A binder for this site on MbtK, a bacterial lysine N-acyltransferase, faces a mixed chemical problem. Acidic side chains, which are costly to remove from water without a polar partner, lie among aromatic rings on a surface assembled from helices, strands and loops. Nanobody variants against this site were each compared with the baseline, the best design up to that point. All structures and outcomes were computed, and none was confirmed by experiment.

Target sequence: MGRTVVFRDLQRDDFPLLARWLAEPQVARWWNHAYDEESLEKDFGAAVDGTDPTRLLLAHVDSLEGMPFGLLQHYRFDSYPEYGVELGPLLSVPAGALSIDYLIGESSCRGMGLGAEMIRAGVSDGWAGHPGSDDVIVPVAAGNHASRRALLRAGFREIAWGPLEPDNPIDPPEHVVHGIRRPGLSSRTPTSAASGSRPR

Starting nanobody sequence: EVQLVESGGGLVQAGGSLRLSCAASGFTFSDYRMGWYRQAPGKQRVVVASIARAGRGVYANSVKGRFTISRDNAKNTVYLQMNSLKPEDTAVYYCARVPRRPGPGEYSWGQGTQVTVSS

In silico complex, binder last:
């Protein structure tokens, strides 16, 4: 039986689970997000209510029965223009481009290839919800090798690099930007606006 | 309670300069990216400049080279130095605490300060 990832929308009843995941050291290392009830409501409540355009999805293996293993969010860069401005020195962000953020919350599910499957499913979900979008662009801290590998396995290419503000202030600012295009379109490679040695 | 209070707006001739200030309170200022936004009458609010926690500024193309964002974490204050002002820069300017990551975070906004550039 192959593994498939299915999604359901995050609800407020899921906040205790999300709090537990965000407190996990391996998750906290990169997400660096407060997990008290007030902080979760402040940062996620609008998307749960549908008044913010970001889509928050809980990932399950094969069916919606049982415990979800991870969280994926997707959004349009156009909805949060300050991040498009930050990214501009590194590349020209295509109009309508989406991005994703993700985590595997259950430790027993890490190292099993589920990250790449979740990313693939999330990209598909984002494009289904955004027919005019042809690109997904994902900046990742250069030292987050697990995330970078998962993106490559999911079919992303490394398309730019350079300094961005890291989610965790202990990290260096260097990021690698990954991109993937909707299948069946003419190939188009965004140009790098800044160049230096490619991060290891 | 998060409070952001802008000051320094006013009327200025084209080619002139203004310096905006935003005094912040009610949160740990050094933990957040801050931004300056503007809204011309009948138009949407748009980003002008944003500054990282460590002080790196980024700018909209329309103001690059003319505007400089800076911050003083000891004074909980963010600044916008606006030089070579044009009539097109006329707007209400807002200071904002930017959510920590892209996505469904919550912005906090100041009341705004009017900048009017006459030809």
């Amino acid at each position: 039986m192959g593994r498939t990832v299915v999604f359901r929308d995050l609800q407020r009843d899921d906040f205790p689970l999300l709090a537990r995941w965000l407190a996990e050291p391996q998750v906290a290392r990169w997400w660096n997000h407060a997990y008290d009830e007030e902080s979760l409501e402040k940062d996620f409540g609008a998307a749960v209510d549908g008044t913010d355009p970001t889509r928050l999805l809980l990932a399950h293996v094969d069916s919606l029965e049982g415990m979800p293993f991870g969280l994926l969010q997707h959004y349009r860069f156009d909805s949060y223009p300050e991040y498009g401005v930050e990214l501009g020195p590194l590349l020209s962000v295509p109009a309508g481009a989406l991005s994703i953020d993700y985590l595997i919350g259950e430790s027993s599910c890490r190292g099993m290839g589920l990250g790449a499957e979740m990313i693939r499913a999330g990209v598909s979900d984002g494009w289904a919800g955004h027919p005019g979008s042809d690109d997904v662009i994902v900046p990742v801290a250069a030292g987050n090798h697990a995330s970078r590998r998962a993106l490559l396995r999911a079919g992303f290419r490394e398309i730019a690099w350079g300094p961005l503000e890291p989610d965790n202030p202990i990290d260096p600012p260097e990021h690698v930007v990954h991109g993937i295009r909707r299948p069946g379109l003419s190939s188009r490679t965004p140009t790098s606006a800044a160049s230096g040695s490619r991060p290891r | 309670e998060v409070q952001l209070v802008e000051s320094g707006g006013g009327l200025v001739q084209a080619g002139g300069s203004l310096r905006l200030s935003c005094a912040a309170s009610g949160f740990t200022f050094s933990d957040y990216r801050m931004g300056w936004y503007r809204q011309a009458p009948g138009k949407q609010r748009v980003v002008v400049a944003s500054i990282a926690r460590a002080g790196r500024g980024v700018y909209a193309n329309s103001v690059k080279g003319r505007f400089t964002i800076s911050r003083d974490n000891a004074k909980n204050t963010v600044y916008l130095q606006m030089n070579s002002l044009k009539p097109e820069d006329t707007a209400v300017y807002y200071c904002a605490r930017v959510p920590r990551r892209p996505g469904p975070g919550e912005y906090s906004w100041g009341q705004g300060t009017q900048v009017t550039v006459s030809s």

Residues are numbered sequentially along each chain, not by an antibody scheme, and every substitution was in the binder.

## Position 103

With lysine in place of Gly103, the binder was predicted to bind about as readily as before, and the baseline was unchanged. This CDR3 glycine had only grazed the target, whereas lysine lay against target His33 and Asp43, contacts that brought no evident benefit.

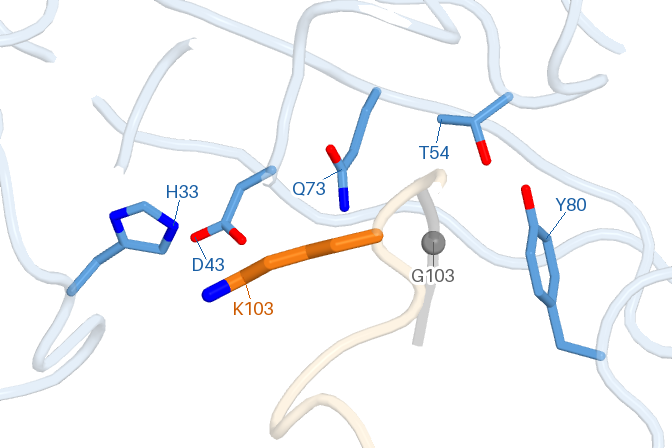
Lysine (orange) in place of Gly103 (gray), with target residues including His33 and Asp43 in blue. Dashes in these pictures mark polar contacts in a single prediction; the description keeps to bonds found in a majority of the models.

## Position 104

Tryptophan in place of Pro104 was modelled as strongly affinity-enhancing, and this variant became the baseline. Proline had rested on target Phe44, Ala47, Asp52 and Thr54. The indole packed against target Trp31, His33, Asp43 and Phe44 and hydrogen-bonded to Gln73, while binder Arg100 gained bonds to the backbone of target Trp31 and Asp167. A broad ring probably suited these aromatic surroundings and helped to seat the loop.

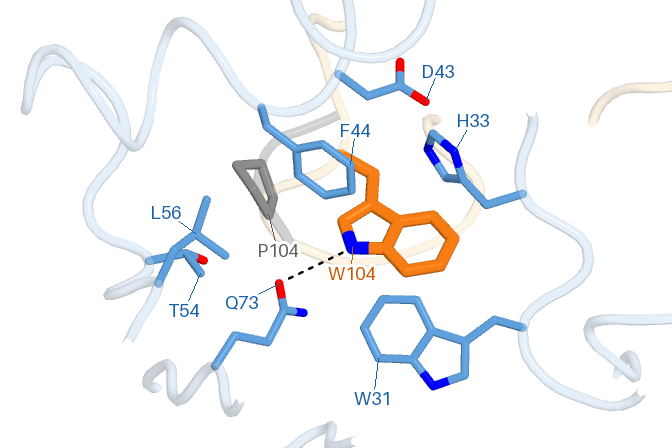
Tryptophan in place of Pro104, with target Trp31, His33, Phe44 and Gln73.

## Positions 102 and 105

With aspartate in place of Pro102 and glutamate in place of Gly105, the complex was predicted to be far less stable, and neither was kept. Residue 102 exchanged three target tyrosines and a backbone hydrogen bond to Gln73 for contact with target Trp31. Residue 105 lost its backbone bond to target Asp43 and brought a like charge beside it, and the binder shifted. Either carboxylate could have been responsible.

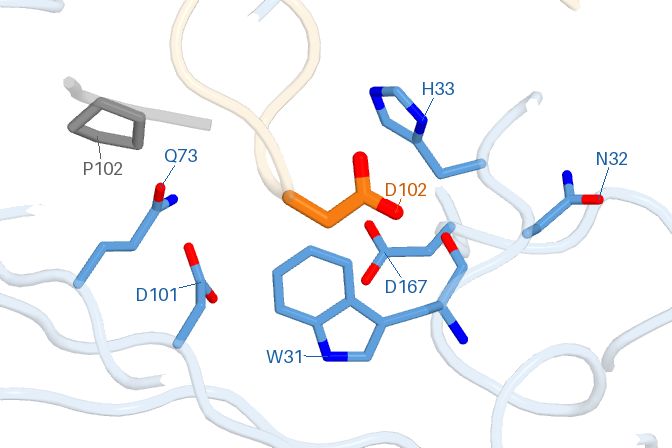
Aspartate in place of Pro102, with the earlier binder superposed on the new pose, near target Trp31, Gln73 and Asp101.

## Positions 99 and 100

Carrying arginine in place of Pro99 and phenylalanine in place of Arg100, the binder was expected to bind less readily, so the baseline stood. Arg99 formed a salt bridge with target Asp52, but Phe100 gave up the bridge to target Asp167 and hydrogen bonds to the target backbone at Trp31, Asn32 and Asp167. Those losses plausibly outweighed the gain, although neither substitution was examined alone.

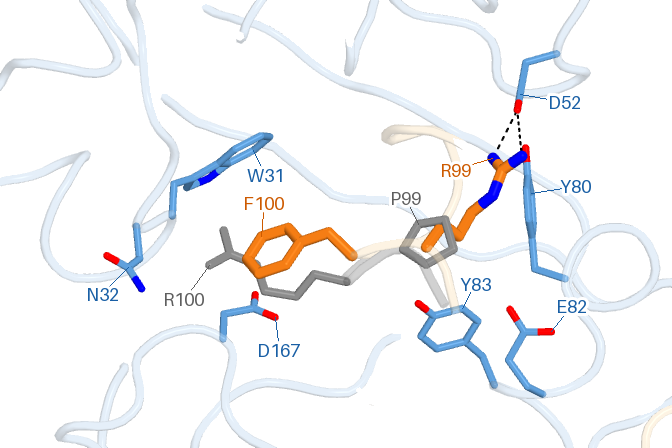
Arginine in place of Pro99 and phenylalanine in place of Arg100, with target Trp31, Asp52, Tyr83 and Asp167.

## Position 104

Lysine in place of Trp104 was computed to be strongly affinity-reducing and was set aside. It packed against the same four target residues but lacked the bond to Gln73, and binder Arg100 lost several contacts. A flexible, charged chain apparently could not stand in for a flat aromatic face.

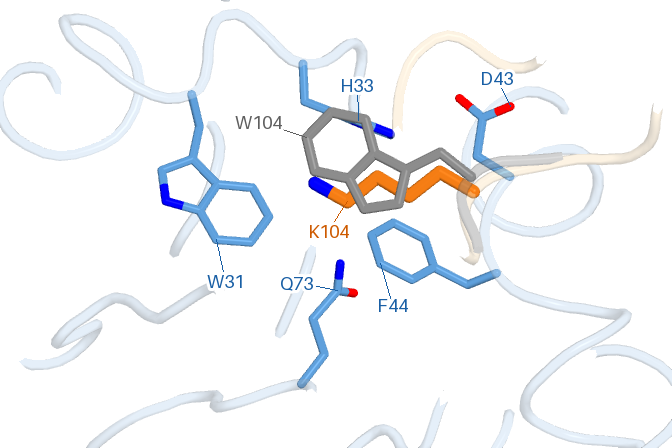
Lysine in place of Trp104, with target Trp31, His33, Asp43, Phe44 and Gln73.

## Position 105

Following the introduction of leucine in place of Gly105, the modelled complex was much less stable, and glycine was retained. Leucine lost the backbone hydrogen bond to target Asp43 and made little contact in return, while binder Arg100 lost its bridge to target Asp167. A side chain here may have distorted the loop.

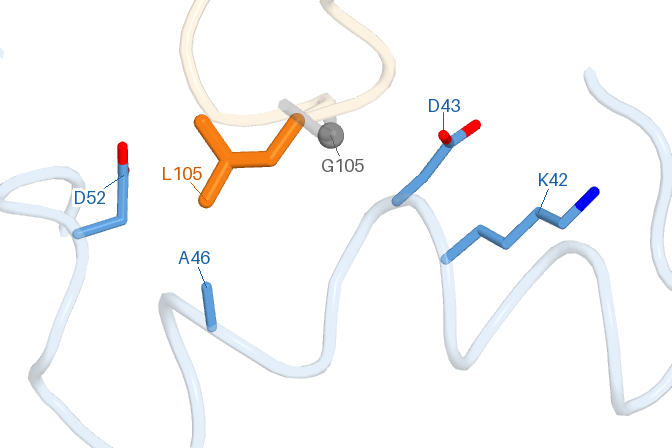
Leucine in place of Gly105, with target Lys42 and Asp43.

## Position 59

With tryptophan in place of Tyr59, the binder was predicted to bind much as before, leaving the baseline unchanged. Both rings at this CDR2 position merely brushed target Val85, so the larger one probably had little surface to engage.

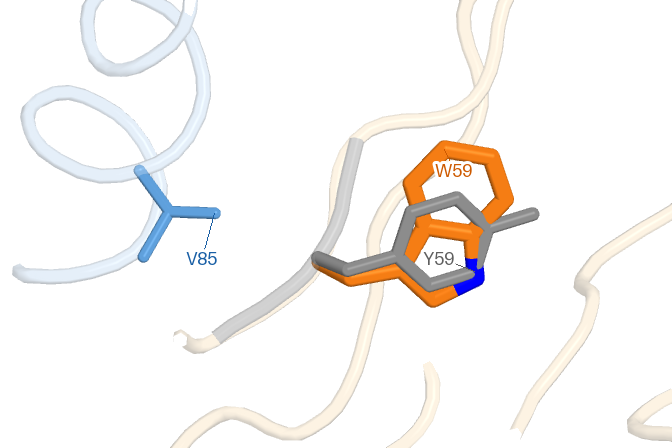
Tryptophan in place of Tyr59, with target Val85.

## Position 98

Leucine in place of Val98 was modelled as affinity-enhancing and was carried forward. Both side chains lay against target Glu82, and the differences arose nearby. Binder Ser50 gained a hydrogen bond to target Glu86, binder Arg101 gained contacts with target Tyr83 and Asp167, and binder Arg97 no longer sat near the like charge of target Lys42. The longer side chain may have adjusted the fit enough to offset losses, including the bridge from binder Arg33 to target Glu165.

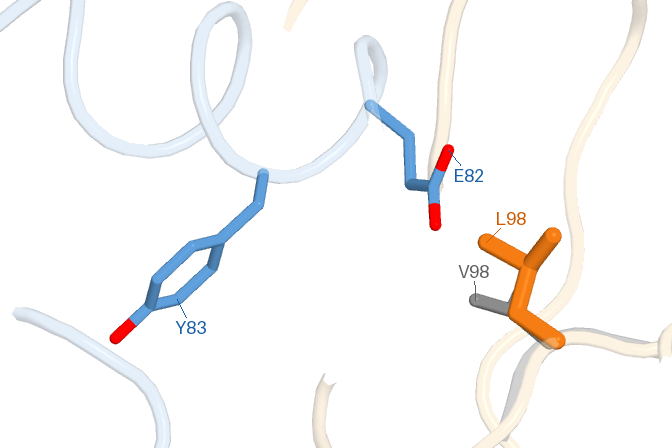
Leucine in place of Val98, with target Glu82 and Tyr83.

## Positions 56 and 58

With valine in place of Arg56 and asparagine in place of Val58, the complex was predicted to be more stable, and both entered the baseline. Residue 56 went from marginal contact to no steady contact, and residue 58 stayed against target Val85 and Glu86 but left Pro89. A new backbone hydrogen bond from binder Ala54 to target Glu165 suggested a better-seated CDR2, but neither substitution could be credited separately.

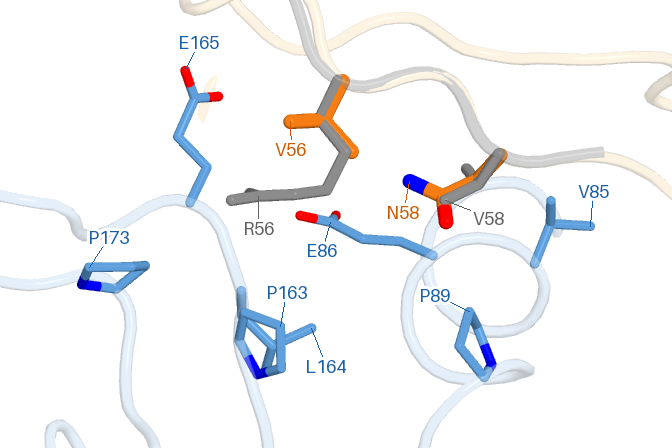
Valine in place of Arg56 and asparagine in place of Val58, with target Val85, Glu86, Pro89 and Glu165.

## Position 103

Bearing glutamate in place of Gly103, the binder was expected to bind less readily, and glycine stayed. Where glycine had made little contact, glutamate hydrogen-bonded to target Gln73 and Tyr83 and packed among the tyrosines, but also approached target Asp101. Contacts with target Glu86 and Glu165 were lost elsewhere. Enclosing one carboxylate near another probably cost more than the new bonds returned.

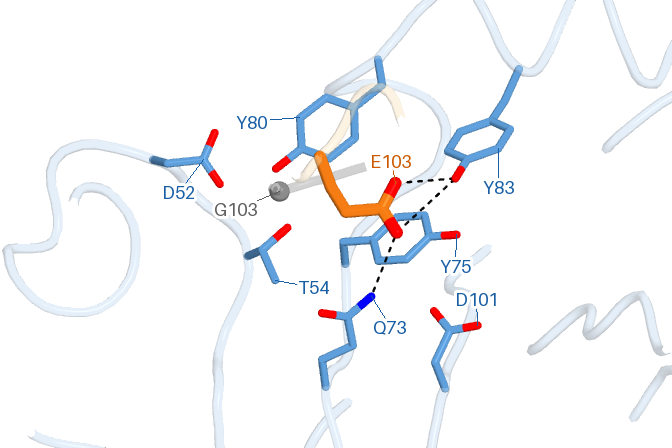
Glutamate in place of Gly103, with target Gln73, Tyr75, Tyr83 and Asp101.

## Position 104

Glycine in place of Trp104 was computed to be affinity-reducing and was not adopted. The indole's packing and hydrogen bond disappeared, leaving only glancing contact with target Lys42 and Asp43. This again suggested that the aromatic patch rewarded a large ring.

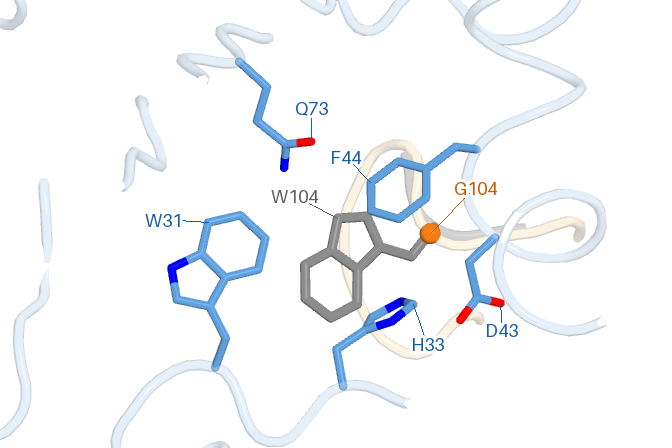
Glycine in place of Trp104, with target Trp31, His33 and Phe44.

## Position 105

With methionine in place of Gly105, the modelled complex was less stable, and the baseline held. The backbone bond to target Asp43 survived, so the contacts did not explain the result. Glycine may have permitted a loop geometry that larger residues strained.

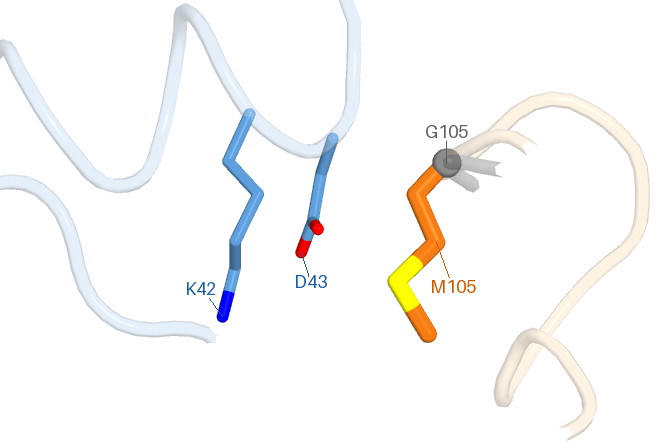
Methionine in place of Gly105, with target Lys42 and Asp43.

## Positions 101 and 102

Given serine in place of Arg101 and methionine in place of Pro102, the binder was predicted to bind far less readily, and both were dropped. Serine lacked the arginine's salt bridges to target Asp101 and Asp167, whereas methionine preserved the proline's contacts. Lost charge pairing was a likely cause, although the loss of proline's rigidity could also have contributed.

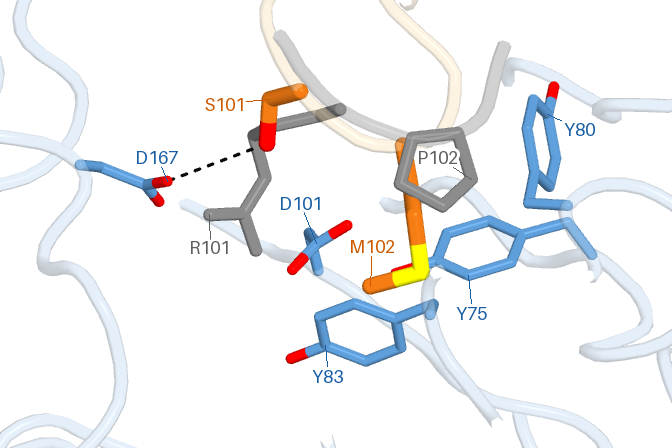
Serine in place of Arg101 and methionine in place of Pro102, with target Tyr75, Tyr80, Tyr83, Asp101 and Asp167.

## Position 107

Arginine in place of Tyr107 was modelled as roughly affinity-neutral, so tyrosine remained. Packing and a hydrogen bond with target Glu82 gave way to a salt bridge with that residue and a bond to the backbone of target Ser79. Binder Trp104 lost its bond to target Gln73, and these exchanges apparently balanced.

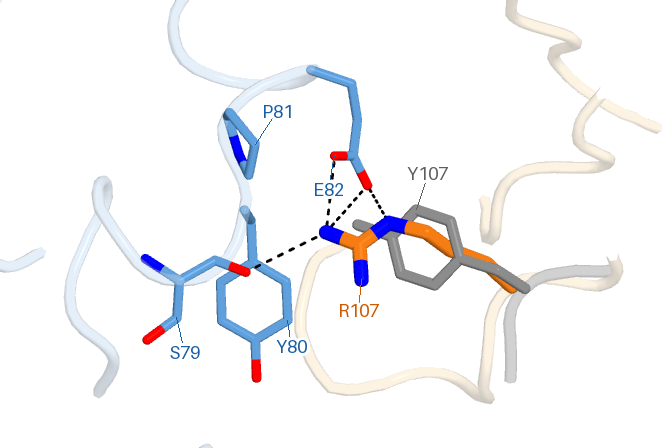
Arginine in place of Tyr107, with target Ser79 and Glu82.

## Position 50

Following the introduction of tyrosine in place of Ser50, the complex was predicted to be far less stable, and serine was kept. Serine had only skimmed target Glu82, whereas tyrosine pressed against target Glu86. Binder Arg33 regained its bridge to target Glu165, but binder Ala54 lost its bond there and binder Asn58 left target Val85. The ring may have crowded CDR2 out of position.

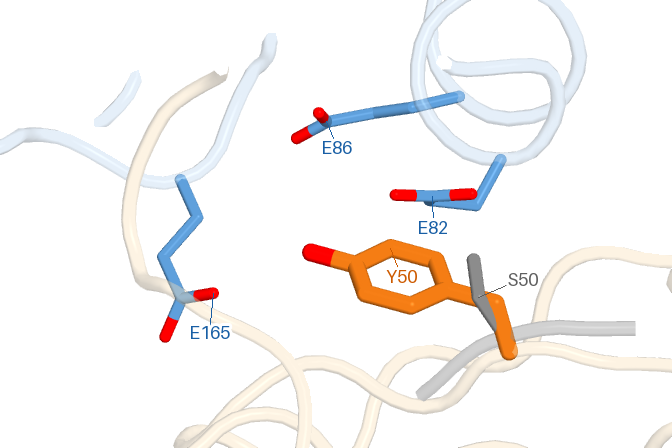
Tyrosine in place of Ser50, with target Glu82, Glu86 and Glu165.

## Predicted preferences of the site

The best design carried valine in place of Arg56, asparagine in place of Val58, leucine in place of Val98 and tryptophan in place of Pro104. It was predicted to bind far better than the starting nanobody, with a confidently modelled interface.

Final sequence: EVQLVESGGGLVQAGGSLRLSCAASGFTFSDYRMGWYRQAPGKQRVVVASIARAGVGNYANSVKGRFTISRDNAKNTVYLQMNSLKPEDTAVYYCARLPRRPGWGEYSWGQGTQVTVSS

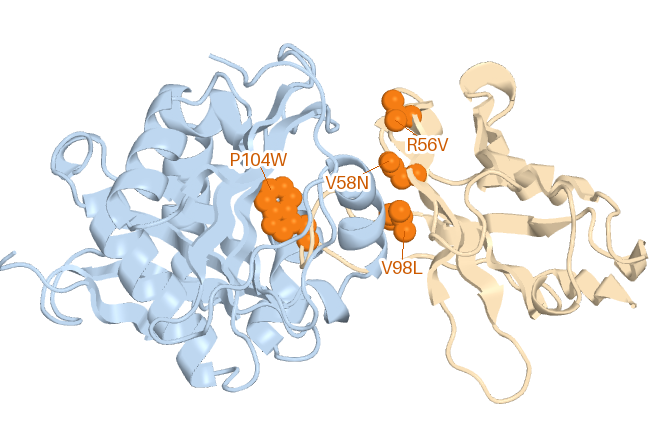
The final complex, with the target pale blue, the binder pale orange and side chains differing from the start as orange spheres.

The predictions favored an interface carried largely by CDR3: tryptophan at 104 against the aromatic patch, arginines at 100 and 101 paired with target aspartates, proline at 102 among target tyrosines, and glycine at 105. Beside target Glu82, they preferred leucine to valine at binder position 98 and accepted tyrosine or arginine at 107. In the best model, binder Arg33 and Arg53, which were never varied, bridged to target Glu86 and Glu165, and binder Val56 and Asn58 were favored as a pair. The predictions argued against bulk at binder positions 50 and 105, against giving up the ring at 104, and against adding carboxylates where CDR3 met this already acidic surface.